Q: The target is a DNA-binding, helix-turn-helix domain protein from a viral metagenome, possibly just one domain of it: MEPRFLNEPSIKAHILSLLKVDYGYDAATLAMRIDKTKTSVYSALYELKAEGQAKPVKVNGHKWVWYRRENEAGHS

The starting binder is a nanobody, numbered sequentially along its chain: QVQLVESGGGLVQAGGSLRLSCAASGRTSRIFARGWFRQAPGKEREFVAAIDLIFEETYYADSVKGRFTISRDNAKNTVYLQMNSLKPEDTAVYYCAAANNPFDGDVSEEEFDYWGQGTQVTVSS

A: All structures and binding effects here come from computation, not measurement.

Q: The first trial is Glu57Met, in the binder's CDR2. Would dropping it mean missing a better binder?

A: No, predicted binding is about the same. Methionine gives up glutamate's salt bridge to target Lys58 but still lies against target Trp64, suggesting that the charge is dispensable. The starting design remains the reference, our running best.

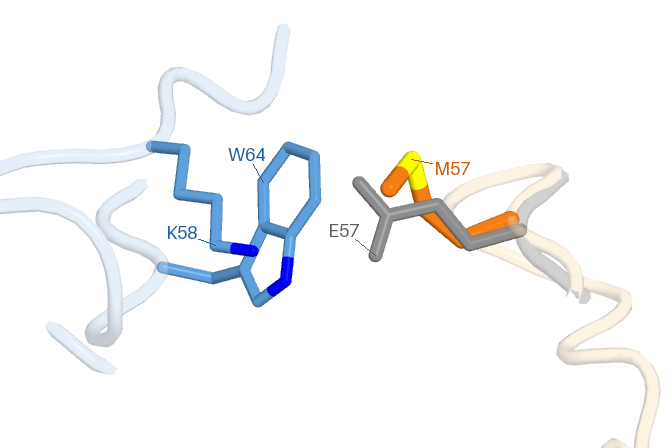
Glu57Met beside target Lys58 and Trp64, with the old side chain gray, the new one orange and target residues blue. Here and below, any dashes link polar atoms that lie close in one sampled model; some don't hold up in repeat predictions, and the text doesn't count them.

Q: Is Asp104Met, in CDR3, affinity-enhancing, affinity-reducing or neutral?

A: Affinity-reducing, by prediction, so the reference stands. Aspartate pairs with target Lys38, which uncharged methionine cannot do, and the variant has no reliable docked position. That lost charge pairing may be the cause.

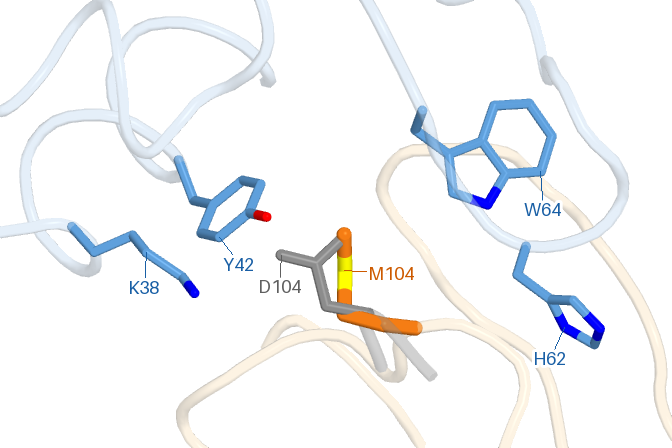
Asp104Met with target Lys38, Tyr42, His62 and Trp64.

Q: Tighter or looser after Pro102Thr, also in CDR3?

A: Looser, as modelled, and it is set aside. Proline rests against target Tyr42, while the threonine variant cannot be placed with confidence. Proline's ring offers a nonpolar surface and restrains the backbone, and either could matter.

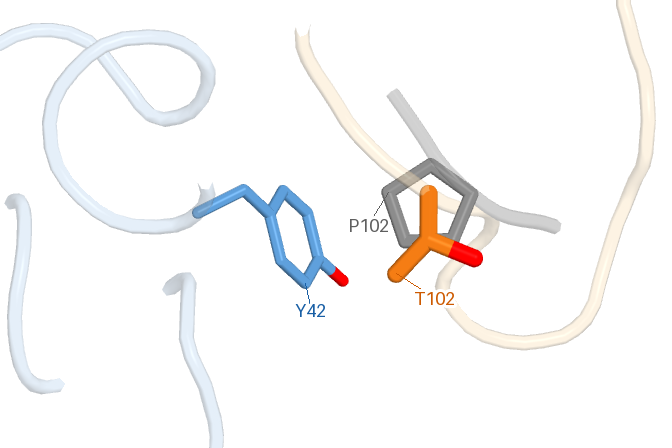
Pro102Thr next to target Tyr42.

Q: Should I keep a trial combining Leu53Trp and Glu56Asp in CDR2?

A: Yes, it is predicted to bind better and becomes the reference. Leucine only grazes target Tyr46, whereas the broad tryptophan ring packs against it, and the backbone there hydrogen-bonds to target Lys49. Aspartate forms a salt bridge with that lysine, which glutamate scarcely contacts. Binder Phe55 also gains contact with target Tyr42, while binder Glu57 loses its bridge to Lys58. The replacements come together, so neither can take sole credit.

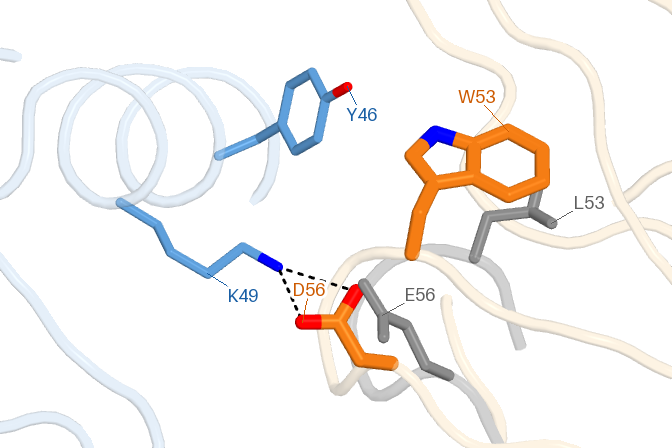
Leu53Trp and Glu56Asp with target Tyr46 and Lys49.

Q: How would you categorise Arg30Phe in CDR1 together with Phe55Met in CDR2?

A: As reducing predicted affinity, so neither is kept. Phe30 retains arginine's contact with target Thr39 and adds Ser43. Met55 still meets target Pro56, Trp64 and Trp66, but misses Tyr42. Binder Phe32 also loses target Tyr46, and binder Trp53 its backbone bond to Lys49. Methionine may fill this aromatic patch less well than a ring, though either replacement could be responsible.

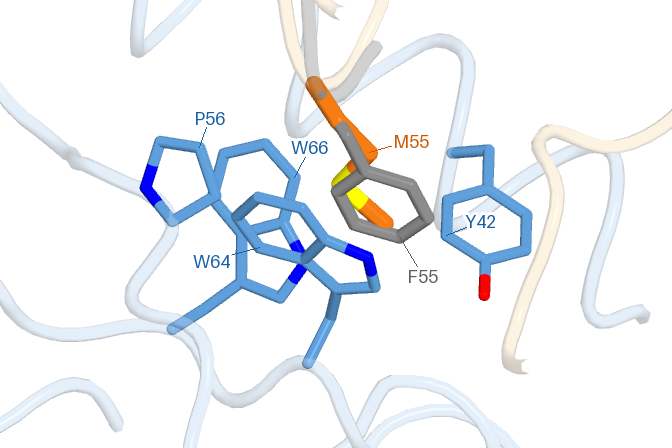
Phe55Met among target Tyr42, Pro56, Trp64 and Trp66.

Q: Does binding tighten or loosen with Asp56Trp in CDR2 plus Asp104Leu in CDR3?

A: It loosens greatly in the predictions, and the reference stays. Binder Asp56 bridges to target Lys49, whereas Asp104 has no stable contact in this reference. With both acids turned hydrophobic, no dependable complex emerges. The missing bridge is a suspect, but this trial cannot separate the effects.

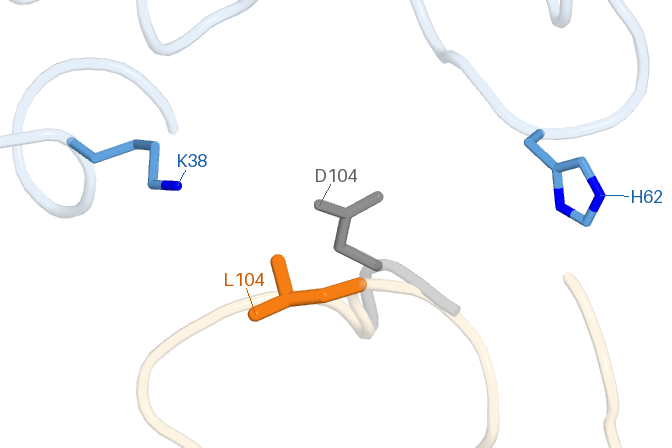
Asp104Leu near target Lys38 and His62, with the variant laid onto the earlier design's pose.

Q: Would I miss an improvement by skipping Arg30Lys in CDR1?

A: No, expected binding hardly changes, and arginine stays. It lies against target Thr39, while lysine only brushes Thr39 and Ser40. Both are long and positively charged, and the closer contact apparently counts for little.

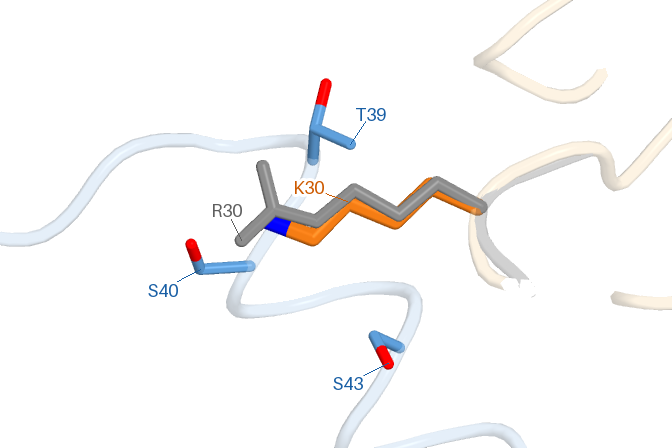
Arg30Lys near target Thr39, Ser40 and Ser43.

Q: Which category fits Asp104Glu in CDR3?

A: Affinity-enhancing, as computed, making this the new reference. Where aspartate holds no lasting contact, glutamate forms a salt bridge with target Lys38 and a hydrogen bond with Tyr42. Its extra methylene probably brings the charge within reach. Methionine has length without charge, so this position seems to reward having both.

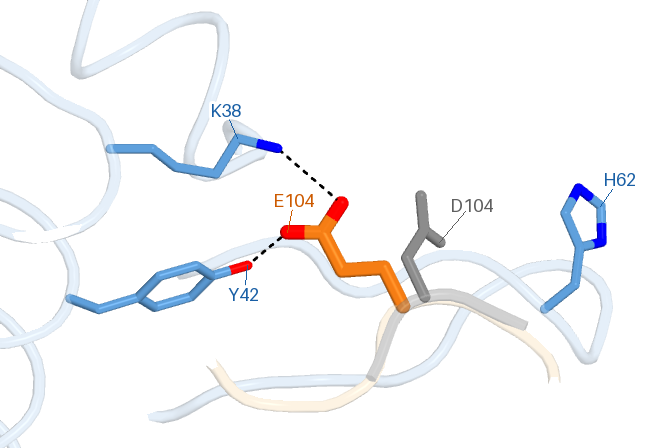
Asp104Glu with target Lys38, Tyr42 and His62.

Q: Tighter or looser with Phe32Leu in CDR1?

A: Much looser, the predictions say, so phenylalanine stays. It packs against Ser43 and Tyr46 on a target helix, and with leucine the binding arrangement becomes uncertain. Leucine is hydrophobic too, which suggests that the ring's size or flat shape matters.

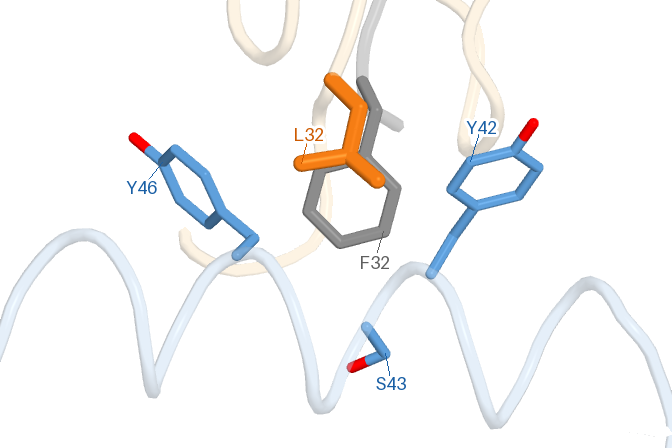
Phe32Leu beside target Tyr42, Ser43 and Tyr46.

Q: I'm tempted to drop Asp56Trp on its own. Would that cost me a better binder?

A: No, drop it; predicted binding falls sharply. Aspartate's salt bridge to target Lys49 goes, and tryptophan finds no steady partner. Binder Trp53 also loses its backbone bond to that lysine, and binder Glu57 regaining its bridge to target Lys58 does not compensate. A small acid appears to suit this spot, and this replacement may explain much of the earlier decline alongside Asp104Leu.

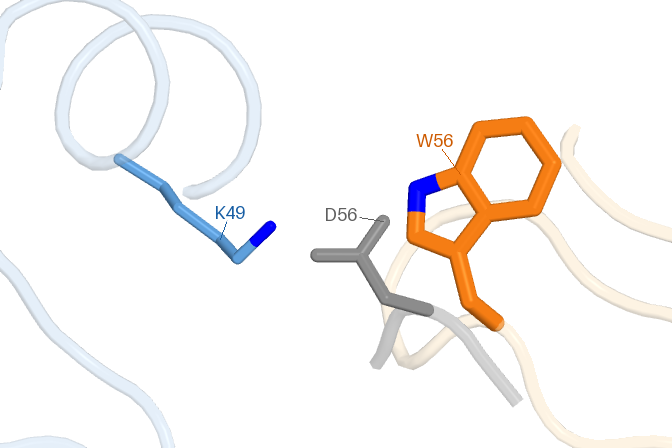
Asp56Trp next to target Lys49.

Q: Enhancing, reducing or neutral for Ala99Gln in CDR3?

A: Enhancing for predicted affinity, and it joins the reference. Neither alanine nor glutamine makes consistent contact with the target, so the contacts do not explain the gain. An effect on loop shape is only a guess.

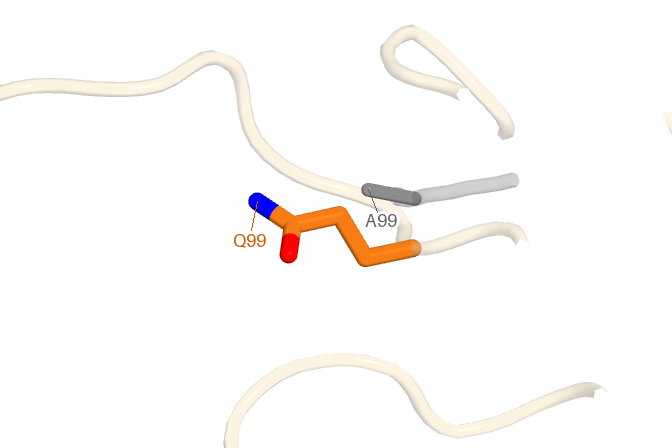
Ala99Gln, with no target residue close enough to be drawn.

Q: Does Phe32Val in CDR1 make binding tighter or looser?

A: Far looser, as modelled, and it is discarded. Phenylalanine covers target Ser43 and Tyr46, while the smaller valine leaves the complex without a trustworthy arrangement. Taken with leucine, this suggests that a smaller aliphatic side chain cannot stand in for the ring.

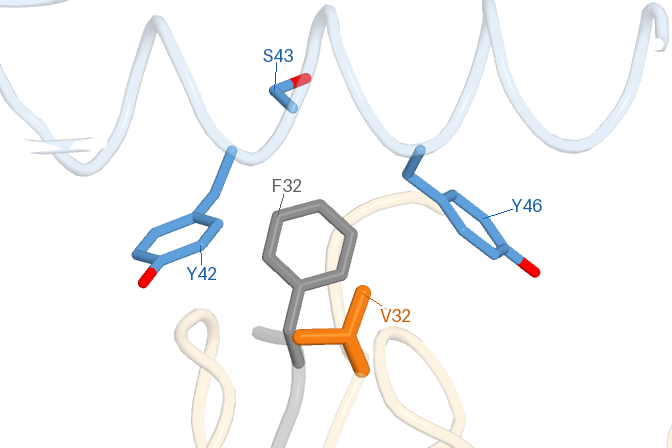
Phe32Val beside target Tyr42, Ser43 and Tyr46.

Q: Is Glu57Asp, in CDR2, worth keeping in the panel?

A: No, expected binding declines steeply. Glutamate lies against target Trp64, but the shorter aspartate only skims Trp64 and Lys58. Since methionine is tolerated in the starting design, enough length to pack on the tryptophan seems more important than negative charge.

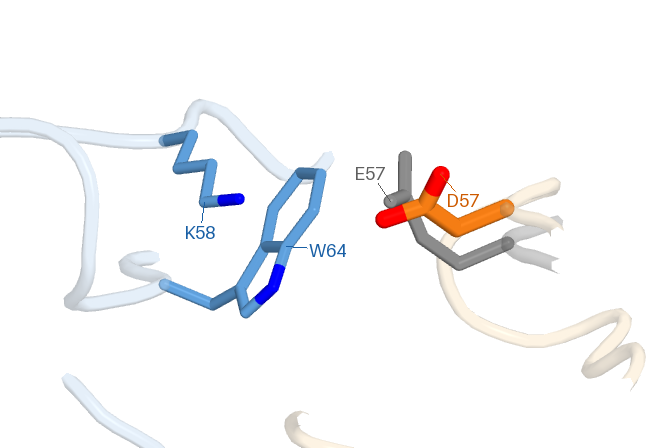
Glu57Asp near target Lys58 and Trp64.

Q: How does Asn101Tyr, in CDR3, classify?

A: As affinity-reducing in the predictions, so asparagine remains. Tyrosine preserves the hydrogen bond to target Thr39 and the packing on Tyr42, and adds packing on Lys38 and Thr39. Binder Arg30 gains a hydrogen bond to target Ser43, while binder Asn100 loses touch with Thr39. The contacts do not clearly explain the decline, though the bulky ring may disturb the loop.

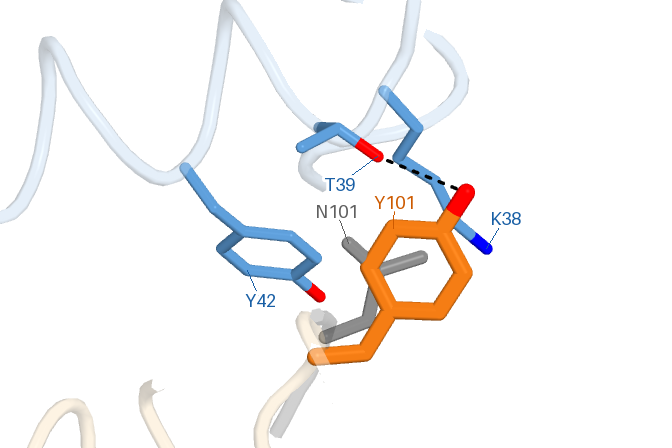
Asn101Tyr with target Lys38, Thr39 and Tyr42.

Q: Tighter or looser after Ile54Phe in CDR2?

A: Much looser, as computed, and the reference is unchanged. Phenylalanine meets target Tyr42, Tyr46 and Trp66 as isoleucine does, but the backbone bond to Lys49 disappears. Binder Arg30 also loses its hydrogen bond to target Ser40, Phe32 its contact with Ser43, and Trp53 its contact with Tyr46. The larger ring probably pushes its neighbours out of place.

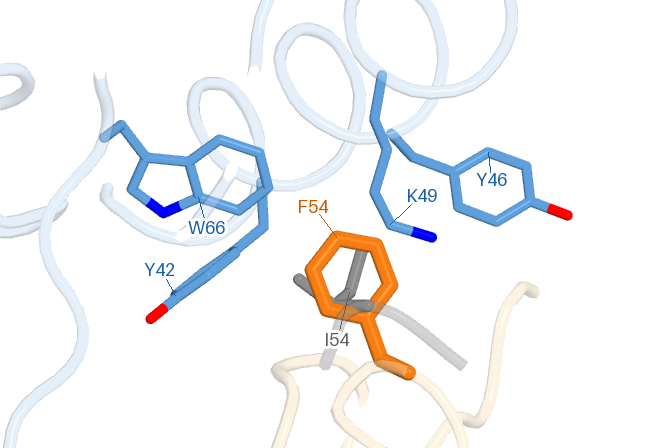
Ile54Phe among target Tyr42, Tyr46, Lys49 and Trp66.

Q: Would leaving out Phe55Trp with Glu57Ser, both in CDR2, lose a better binder?

A: No, predicted binding is far weaker, so neither is adopted. In the reference, Phe55 nestles among target Tyr42, Pro56, Trp64 and Trp66, and Glu57 leans on Trp64. The variant has no convincing bound position. Tryptophan may be too large, serine too short, or both.

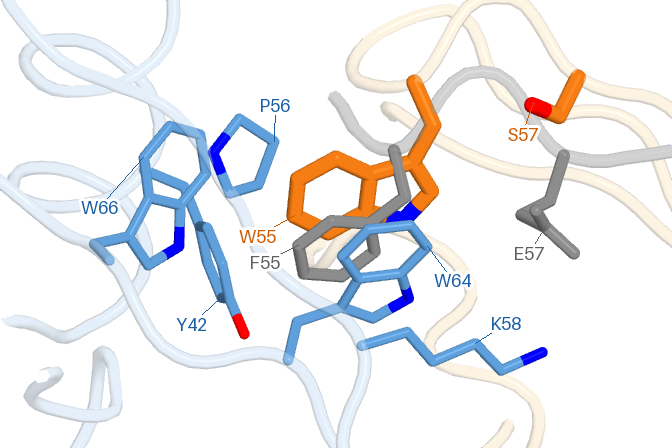
Phe55Trp and Glu57Ser with target Tyr42, Pro56, Lys58, Trp64 and Trp66.

Q: Which design is best overall?

A: The one carrying Leu53Trp, Glu56Asp, Ala99Gln and Asp104Glu. It is predicted to bind far better than the start, with moderate confidence in the modelled interface.

Its sequence is: QVQLVESGGGLVQAGGSLRLSCAASGRTSRIFARGWFRQAPGKEREFVAAIDWIFDETYYADSVKGRFTISRDNAKNTVYLQMNSLKPEDTAVYYCAAQNNPFEGDVSEEEFDYWGQGTQVTVSS

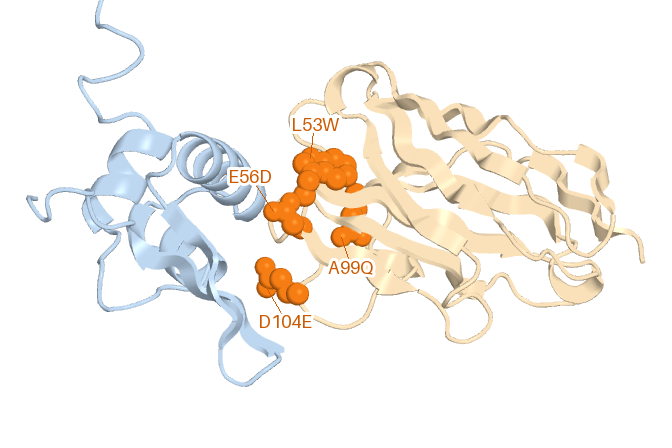
The whole final complex, with the target pale blue, the binder pale orange and side chains that differ from the start as orange spheres.

Q: What does this target want from a binder?

A: The predictions favor closely fitted hydrophobic side chains against target Tyr42, Tyr46, Trp64 and Trp66. On the binder, that means an aromatic ring at 32, isoleucine at 54 and proline at 102. Tryptophan at 53 and phenylalanine at 55 also fit, though neither position is varied alone.

They also favor acids of suitable reach for the target's lysines: binder Asp56 for Lys49, and the longer Glu104 for Lys38. Binder position 57 seems to need length against target Trp64 more than charge. Asn101 suits target Thr39, position 30 accepts arginine or lysine, and Gln99 helps for reasons that remain unclear.

The predictions argue against shrinking binder residues 32 or 57, putting bulky rings at 54 or 101, swapping Pro102 for threonine, or trading the acids at 56 and 104 for hydrophobic side chains.